The target was a copper amine oxidase N-terminal domain-containing protein from Paenibacillus macquariensis.

Target sequence: MSFNGNTMVPFRELFETYGATVDWDSNTQTVTAVKDTTKIVLMLESQVAYLNDKEYRLIQAPFLEDNHMLVNLRFISESLGAKVSYNKEPKPTVYISWNQS

Starting antibody Fv, numbered sequentially along each chain: VH: EVQLQQSGAELVKPGASVKLSCTSSGFTIKRSLIQWVKQRPEEGLEWIGRIIPVSGTTKYDPKFQGKATITVDTSSNTAYLQLNSLTSEDTALYYCTRFDLLRRPSLQYWGQGTLVTVSA VL: DIQMTQSPASLSASVGETVTITCRASGNINNYLSWFQQKQGKSPQLLVYSASKLVDGVPSRFSGSGSGTQYSLKINSLQPEDFGTYYCQHNYNFLRTFGGGTKLEIK

Predicted structure:
Amino acid sequence: MSFNGNTMVPFRELFETYGATVDWDSNTQTVTAVKDTTKIVLMLESQVAYLNDKEYRLIQAPFLEDNHMLVNLRFISESLGAKVSYNKEPKPTVYISWNQS
Amino acid sequence: EVQLQQSGAELVKPGASVKLSCTSSGFTIKRSLIQWVKQRPEEGLEWIGRIIPVSGTTKYDPKFQGKATITVDTSSNTAYLQLNSLTSEDTALYYCTRFDLLRRPSLQYWGQGTLVTVSA
Amino acid sequence: DIQMTQSPASLSASVGETVTITCRASGNINNYLSWFQQKQGKSPQLLVYSASKLVDGVPSRFSGSGSGTQYSLKINSLQPEDFGTYYCQHNYNFLRTFGGGTKLEIK
């Protein structure tokens, strides 16, 4: 799903695809995802996220759709070491590749 | 030793406004979710709303839209609740409370409460 | 907007008894329910979140259960420090609504 020029996806499926552990805290309406030494904290309707306890400002805040929290695909994928690219033609396609180091 | 210290009791007249404060020590308010809760005598608890200080994002219960305004000053580690157009229904004990955004499981701390009395 | 109906409003029990407090939501809240304890003259304290998860340091004699629209807090083998008022609260979506409270008094 695209929103304001950003690809937005359900957070749990995305994080689990990357092999991250995911925890939802309903008291703060936050998601914590951990993979290796990377920790991401996302807050519902907040344009500020944390990557390893450091603040990052998102273009699009996470939001609910049909009881799923949608998150910015590029931010999450790149935070977990993937690269994201987009080709509009021949049909809109998002490409994700892992950073090899 | 994490503490939320709230401002002192207020005696105010109907129609006035009041601004309550909630100052944190032992943690930075910037990494918190701050909520305000109302408790009238012989009544239960009512959730007013919350702020995420790092982004300034607020959310309110519809019953408090236009009545309450939640703000924060991260440099003084202080959150505020402003109540407008006071009536006798606003006489209550007001709590601030916080969750840590980064610690899991999230811990919750409460201020001691501020009594607001609205009297002619 | 989801209403919370808490019962009973008050309850008398003796030390050592087991009691159960219930909370009904007017719609499905998907286990997004918390239980709070408030002792006289003190601030409320979170006991249970996500319907059944105990906050660290809460004695294991407390347990939360339920799903959908029906939830319970059970206190096994009451201790003197357990008397006070208990509130449920849903935290489904953006809003939070407390139940009316249950005053637990020593018999």
């Amino acid at each position: 799903m695209s929103f304001n020029g950003n690809t937005m996806v359900p957070f749990r499926e995305l994080f689990e695809t990357y092999g991250a552990t995911v925890d939802w805290d309903s008291n703060t309406q936050t998601v914590t995802a951990v993979k290796d030494t990377t920790k991401i904290v996302l807050m519902l309707e907040s344009q500020v996220a944390y990557l390893n306890d450091k603040e990052y400002r998102l273009i699009q805040a996470p939001f609910l759709e049909d009881n799923h929290m949608l998150v910015n695909l590029r931010f999450i994928s790149e935070s977990l070491g993937a690269k994201v690219s987009y080709n509009k033609e021949p049909k809109p396609t998002v490409y994700i590749s892992w950073n090899q180091s | 030793e994490v503490q939320l210290q709230q401002s002192g009791a207020e005696l105010v007249k109907p129609g006035a406004s009041v601004k309550l404060s909630c100052t944190s020590s032992g943690f930075t308010i910037k990494r918190s979710l701050i909520q305000w809760v109302k408790q009238r005598p012989e009544e239960g608890l009512e959730w007013i709303g919350r702020i995420i200080p790092v982004s300034g994002t607020t959310k309110y219960d519809p019953k408090f839209q236009g009545k309450a305004t939640i703000t924060v000053d991260t440099s003084s580690n202080t959150a505020y609740l402003q109540l407008n157009s006071l009536t006798s229904e606003d006489t209550a004990l007001y709590y601030c409370t916080r969750f840590d955004l980064l610690r899991r499981p999230s811990l919750q701390y409460w201020g001691q409460g501020t009594l607001v009395t609205v009297s002619a | 907007d989801i209403q919370m109906t808490q019962s009973p409003a008050s309850l008398s029990a003796s030390v050592g008894e087991t009691v159960t407090i219930t909370c009904r939501a007017s719609g499905n809240i998907n286990n997004y329910l918390s239980w709070f304890q408030q002792k006289q003259g003190k601030s409320p304290q979170l006991l249970v979140y996500s319907a059944s998860k105990l906050v660290d340091g809460v004695p294991s004699r407390f347990s939360g259960s339920g799903s959908g629209t029906q939830y319970s807090l059970k206190i096994n083998s009451l201790q003197p420090e357990d008397f006070g008022t208990y509130y449920c609260q849903h935290n489904y979506n953006f809003l939070r609504t407390f139940g009316g409270g249950t005053k637990l008094e020593i018999k």

All structures and binding effects were computed rather than measured.

Trial 1 combined heavy-chain Lys30Arg and Thr57Val, which raised predicted affinity over the starting design. In CDR-H1, Arg30 kept the salt bridge to target Glu55 and also packed against it. In CDR-H2, Val57 rested on target Glu45, which threonine had only grazed. Either gain in packing could have helped, and both mutations were carried forward.

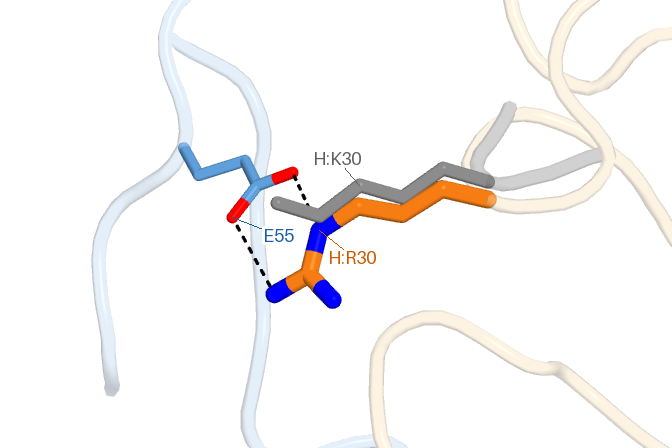
Heavy-chain Lys30Arg beside target Glu55, with the old side chain gray, the new one orange and the target blue. Throughout, dashed lines are the polar contacts of just the one model drawn; a bond that most other predictions lack is treated as absent in the text.

Following heavy-chain Arg30Thr and light-chain Asn91Leu in trial 2, the antibody was predicted to bind less tightly. Thr30 exchanged the salt bridge for a backbone hydrogen bond to target Tyr50. In CDR-L3, nonpolar Leu91 could not reproduce asparagine's hydrogen bonds to target Ser26 and Asn27. Both losses were plausible causes, and the pair was discarded.

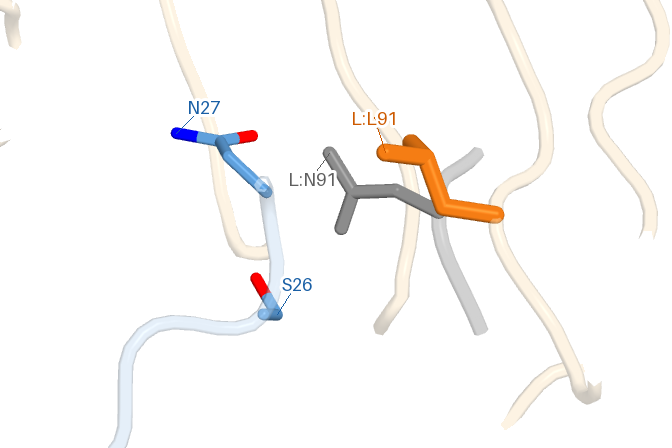
Light-chain Asn91Leu with target Ser26 and Asn27.

Relative to the best design so far, heavy-chain Ser55Ala and light-chain Asn91Gln in trial 3 made the modelled interaction stronger. Gln91 retained an amide and its hydrogen bonds to target Ser26 and Asn27. Ala55, in CDR-H2, still lay against target Ser46 but no longer hydrogen-bonded to it or packed against target Val48. The contacts did not explain the gain. Both mutations were kept.

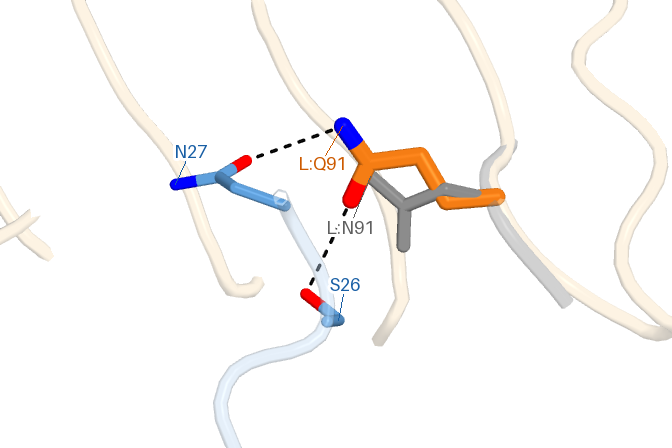
Light-chain Asn91Gln with target Ser26 and Asn27.

In trial 4, our model estimated that heavy-chain Arg31Asn and light-chain Phe94Tyr left binding essentially unchanged. Asn31, in CDR-H1, preserved the packing against target Tyr50 and added a hydrogen bond. Tyr94, in CDR-L3, stayed against target Leu44 and Leu64 and bonded to the latter's backbone. The new bonds may only have repaid the cost of removing water from polar groups, and neither mutation was retained.

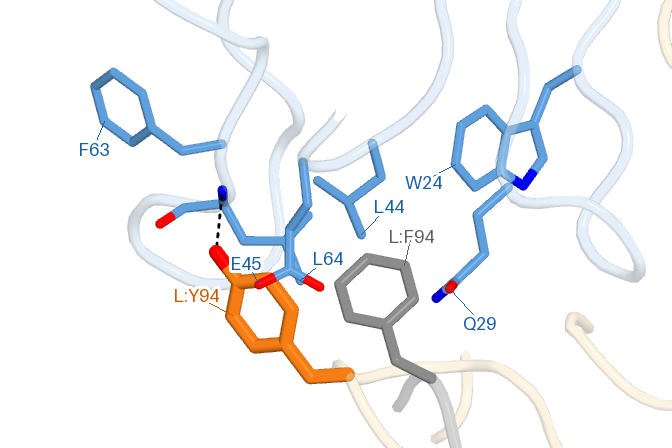
Light-chain Phe94Tyr with target Gln29, Leu44, Glu45 and Leu64.

Heavy-chain Leu33Ala and Phe99His, in trial 5, were expected to weaken binding greatly and were dropped. Ala33 in CDR-H1 still met target Thr28, and His99 in CDR-H3 still met target Asn27 and Thr28. The unchanged partners offered little explanation, although a shorter side chain and a more polar ring might have covered this target loop less well.

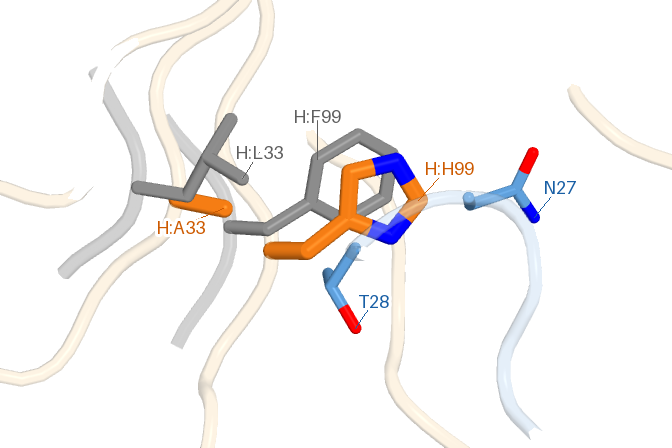
Heavy-chain Phe99His and Leu33Ala with target Asn27 and Thr28.

With the best design so far as the baseline, heavy-chain Ser106His and light-chain Tyr92Arg in trial 6 lowered predicted affinity. His106, in CDR-H3, kept serine's hydrogen bond to target Asp25 and also reached target Asp23. However, heavy-chain Arg104 lost its packing against target Asp25 and its bond to target Thr30, suggesting that the larger neighbour disturbed it. Light-chain position 92 remained peripheral. Neither mutation was kept.

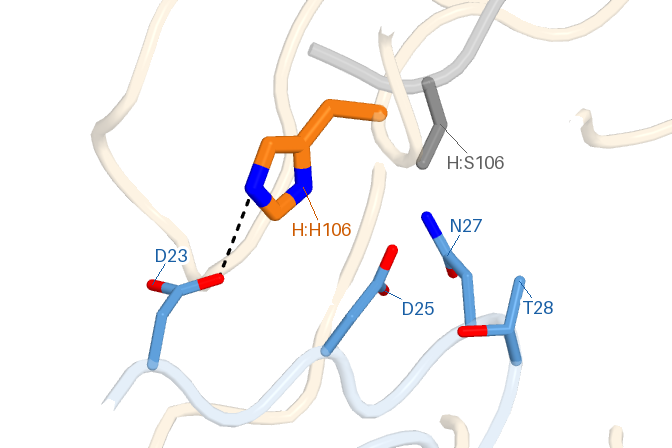
Heavy-chain Ser106His with target Asp23, Asp25, Asn27 and Thr28.

Following heavy-chain Asp100Trp and light-chain Tyr49Phe in trial 7, the antibody was predicted to bind less tightly, and both were set aside. Trp100, in CDR-H3, lost aspartate's marginal contact with target Thr28, while framework Phe49 only brushed target Asn27, as tyrosine had. Such faint contacts did not account for the decline.

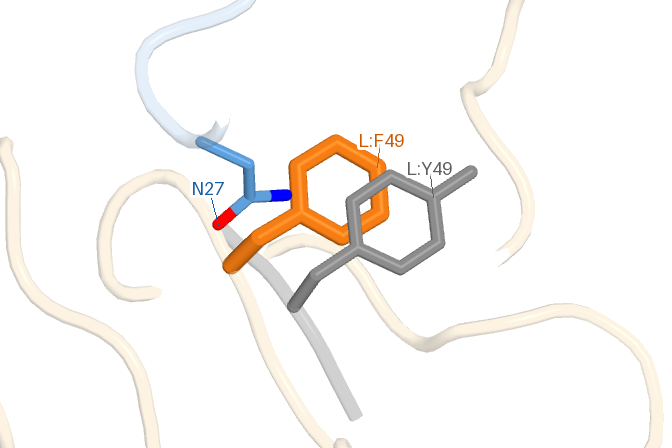
Light-chain Tyr49Phe with target Asn27.

Relative to the best design so far, heavy-chain Leu101Gly and light-chain Tyr92Thr in trial 8 made the computed interaction far weaker. Leu101, in CDR-H3, had rested on target Met43, and Tyr92 had grazed target Asn67. The variant could not be placed reliably on the target, so its contacts were unknown. Glycine may have removed useful bulk or loosened the loop. The pair was rejected.

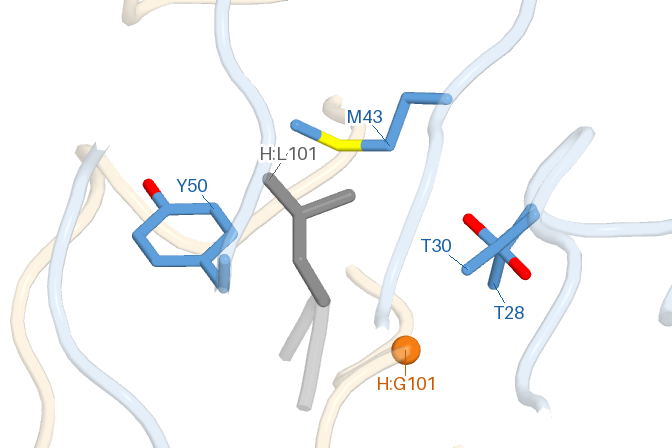
Heavy-chain Leu101Gly with target Thr28, Thr30, Met43 and Tyr50.

In trial 9, our model estimated that heavy-chain Arg30Lys and light-chain Phe94Ala did not appreciably change binding. Lys30 conserved the positive charge and the salt bridge to target Glu55. Ala94 scarcely reached target Gln29, Leu44 and Leu64, where phenylalanine had packed, suggesting that the ring was dispensable. Neither mutation was adopted.

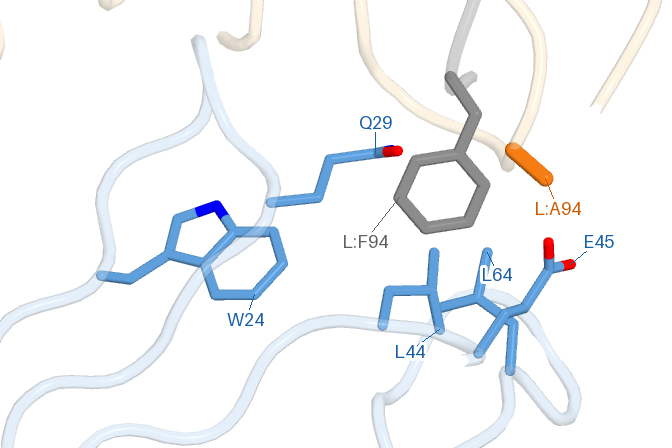
Light-chain Phe94Ala with target Gln29, Leu44, Glu45 and Leu64.

Heavy-chain Leu101Ile and light-chain Phe94Ile, in trial 10, were expected to leave binding about as it was. Ile101 kept the contact with target Met43 and added target Thr28. Ile94 stayed on target Leu44 but traded target Gln29 and Leu64 for Glu45. Both sites apparently tolerated a different hydrophobic shape, and the best design so far stood.

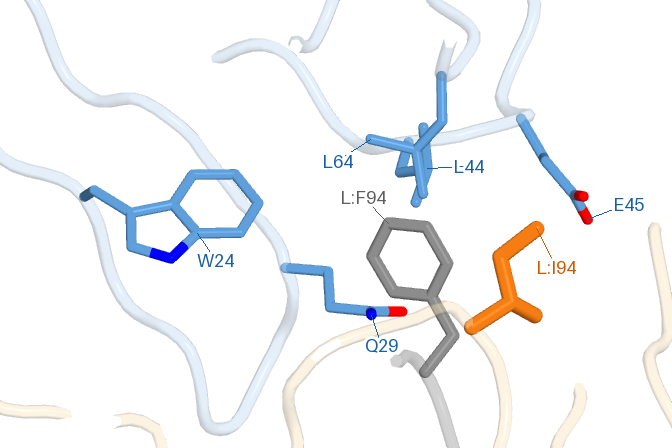
Light-chain Phe94Ile with target Gln29, Leu44, Glu45 and Leu64.

Against that same baseline, heavy-chain Arg30Lys and Lys59His in trial 11 lowered predicted affinity and were not kept. Lys30 again paired with target Glu55, but in CDR-H2 the salt bridge from position 59 to target Glu45 became a hydrogen bond. Histidine is mostly uncharged at neutral pH, and Lys30 had been tolerated in trial 9, so the lost charge was the likelier cause, although it was not tested alone.

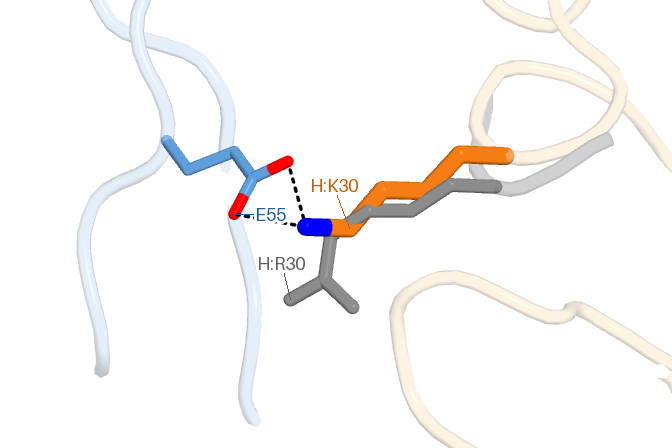
Heavy-chain Arg30Lys with target Glu55.

Following heavy-chain Val54Leu and light-chain Arg96Met in trial 12, the antibody was predicted to bind far less tightly. In CDR-L3, Met96 merely lay against target Asn27, whose backbone had accepted a hydrogen bond from arginine. In CDR-H2, Leu54 kept valine's contacts with target Val48 and Glu55, but adjacent heavy-chain Ala55 came away from target Ser46. A missing donor, crowding or both could have been responsible, and the pair was discarded.

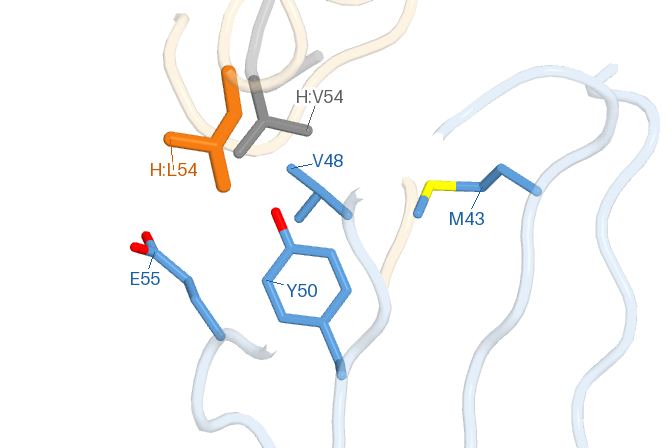
Heavy-chain Val54Leu with target Met43, Val48, Tyr50 and Glu55.

Relative to the best design so far, heavy-chain Arg31Tyr and Ala55Gln in trial 13 made the modelled interaction far weaker. Arg31 had packed against target Tyr50, and Ala55 against target Ser46. No dependable bound arrangement emerged, so a poor fit of the rigid tyrosine or longer glutamine remained conjecture. Both mutations were dropped.

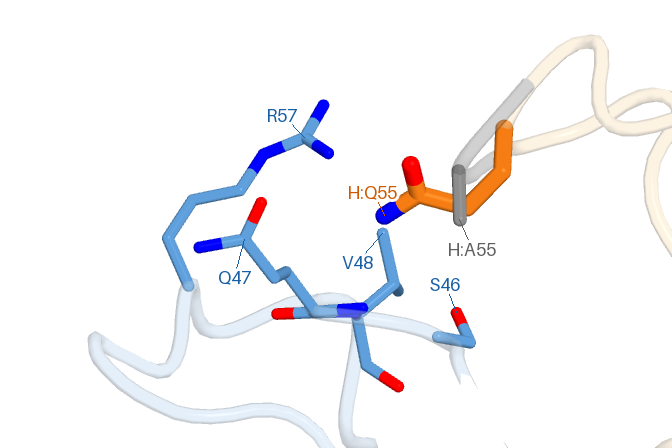
Heavy-chain Ala55Gln with target Ser46, Gln47, Val48 and Arg57.

In trial 14, our model estimated that heavy-chain Val54Asn and light-chain Phe94Trp diminished binding. Asn54 stayed on target Val48 and gained a backbone hydrogen bond to target Arg57, but lost the packing against target Glu55. Trp94 left target Leu44 and Leu64 and only skimmed target Gln29. The amide may have been too polar for its site, or the indole too large. Neither was retained.

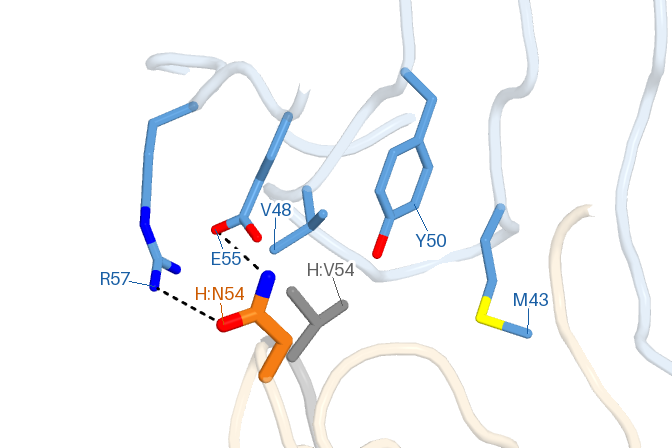
Heavy-chain Val54Asn with target Val48, Glu55 and Arg57.

Heavy-chain Pro53Ala and light-chain Asn93Gly, in trial 15, were expected to improve binding and were carried forward. Position 53, in CDR-H2, had no persistent target contact before or after. Position 93, in CDR-L3, went from grazing target Asn67 to grazing target Trp24 and Gln29, and heavy-chain Leu101 lost its packing against target Met43. Direct contacts did not explain the gain, but both mutations allowed more backbone freedom, which might have helped the loops settle.

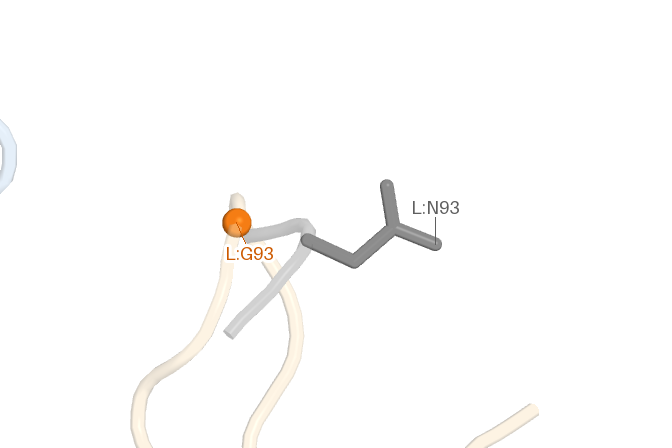
Light-chain Asn93Gly, with the old binder superimposed on the new pose and no target residue near enough to draw.

With this updated design as the baseline, heavy-chain Arg30Ser and Arg104Ser in trial 16 sharply lowered predicted affinity. Ser30 lost the salt bridge to target Glu55. In CDR-H3, Arg104 had formed a salt bridge with target Asp25 and hydrogen bonds with target Thr28 and Thr30, whereas Ser104 bonded only to target Asp23. Short, neutral side chains probably served these acidic sites poorly, and the pair was rejected.

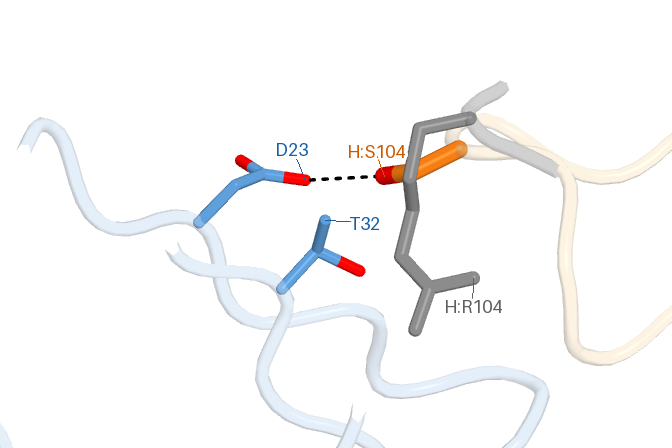
Heavy-chain Arg104Ser with target Asp23 and Thr32, the old binder superimposed on the new pose.

Following heavy-chain Phe99Tyr and Asp100Glu in trial 17, the antibody was predicted to bind far less tightly. Tyr99 still covered target Asn27 and Thr28, and Glu100 remained marginal. Elsewhere, heavy-chain Leu33 came away from target Gln29, and light-chain Phe94 lost its packing against target Trp24 and its backbone hydrogen bond to target Gln29. These small additions to CDR-H3 may therefore have shifted the wider interface. Neither was kept.

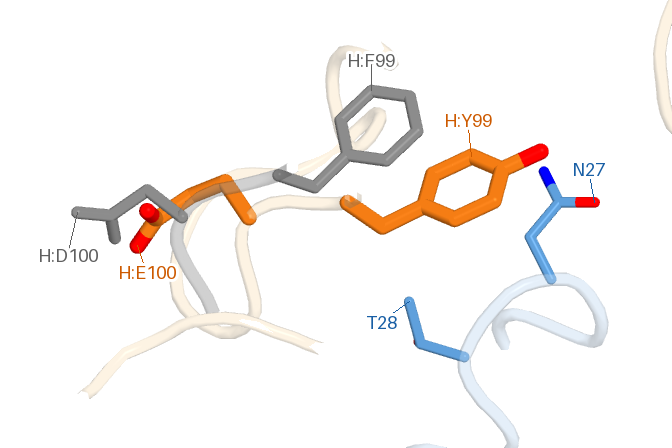
Heavy-chain Phe99Tyr and Asp100Glu with target Asn27 and Thr28.

The best design overall came from trial 15 and carried heavy-chain Lys30Arg, Pro53Ala, Ser55Ala and Thr57Val with light-chain Asn91Gln and Asn93Gly. It was predicted to bind far better than the start, with moderate confidence in the modelled interface.

Final sequence: VH: EVQLQQSGAELVKPGASVKLSCTSSGFTIRRSLIQWVKQRPEEGLEWIGRIIAVAGVTKYDPKFQGKATITVDTSSNTAYLQLNSLTSEDTALYYCTRFDLLRRPSLQYWGQGTLVTVSA VL: DIQMTQSPASLSASVGETVTITCRASGNINNYLSWFQQKQGKSPQLLVYSASKLVDGVPSRFSGSGSGTQYSLKINSLQPEDFGTYYCQHQYGFLRTFGGGTKLEIK

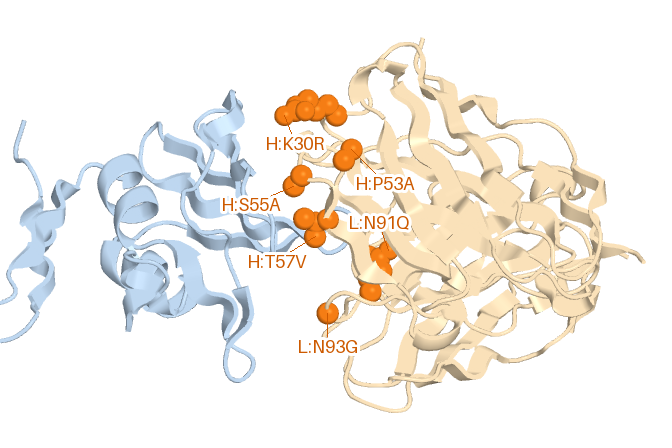
The final complex, with the target pale blue, the binder pale orange and side chains differing from the start as orange spheres.

Because mutations came in pairs, preferences at single positions remained inferences. The predictions favored positive side chains at heavy-chain 30, 59 and 104, facing target Glu55, Glu45 and Asp25, respectively. Around the target loop from Ser26 to Thr28, they favored hydrogen bonding from light-chain Gln91 and Arg96, with hydrophobic cover from heavy-chain Leu33 and Phe99. Compact nonpolar residues suited heavy-chain 54, 55 and 57, and the pairing of heavy-chain Ala53 with light-chain Gly93 helped despite little direct contact. Light-chain 94 tolerated alanine, isoleucine and tyrosine. The predictions disfavored designs that removed those positive charges, replaced the light-chain donors with hydrophobic residues, altered heavy-chain 99 or 100, put glycine at heavy-chain 101, or added bulk at heavy-chain 54, 55 or 106.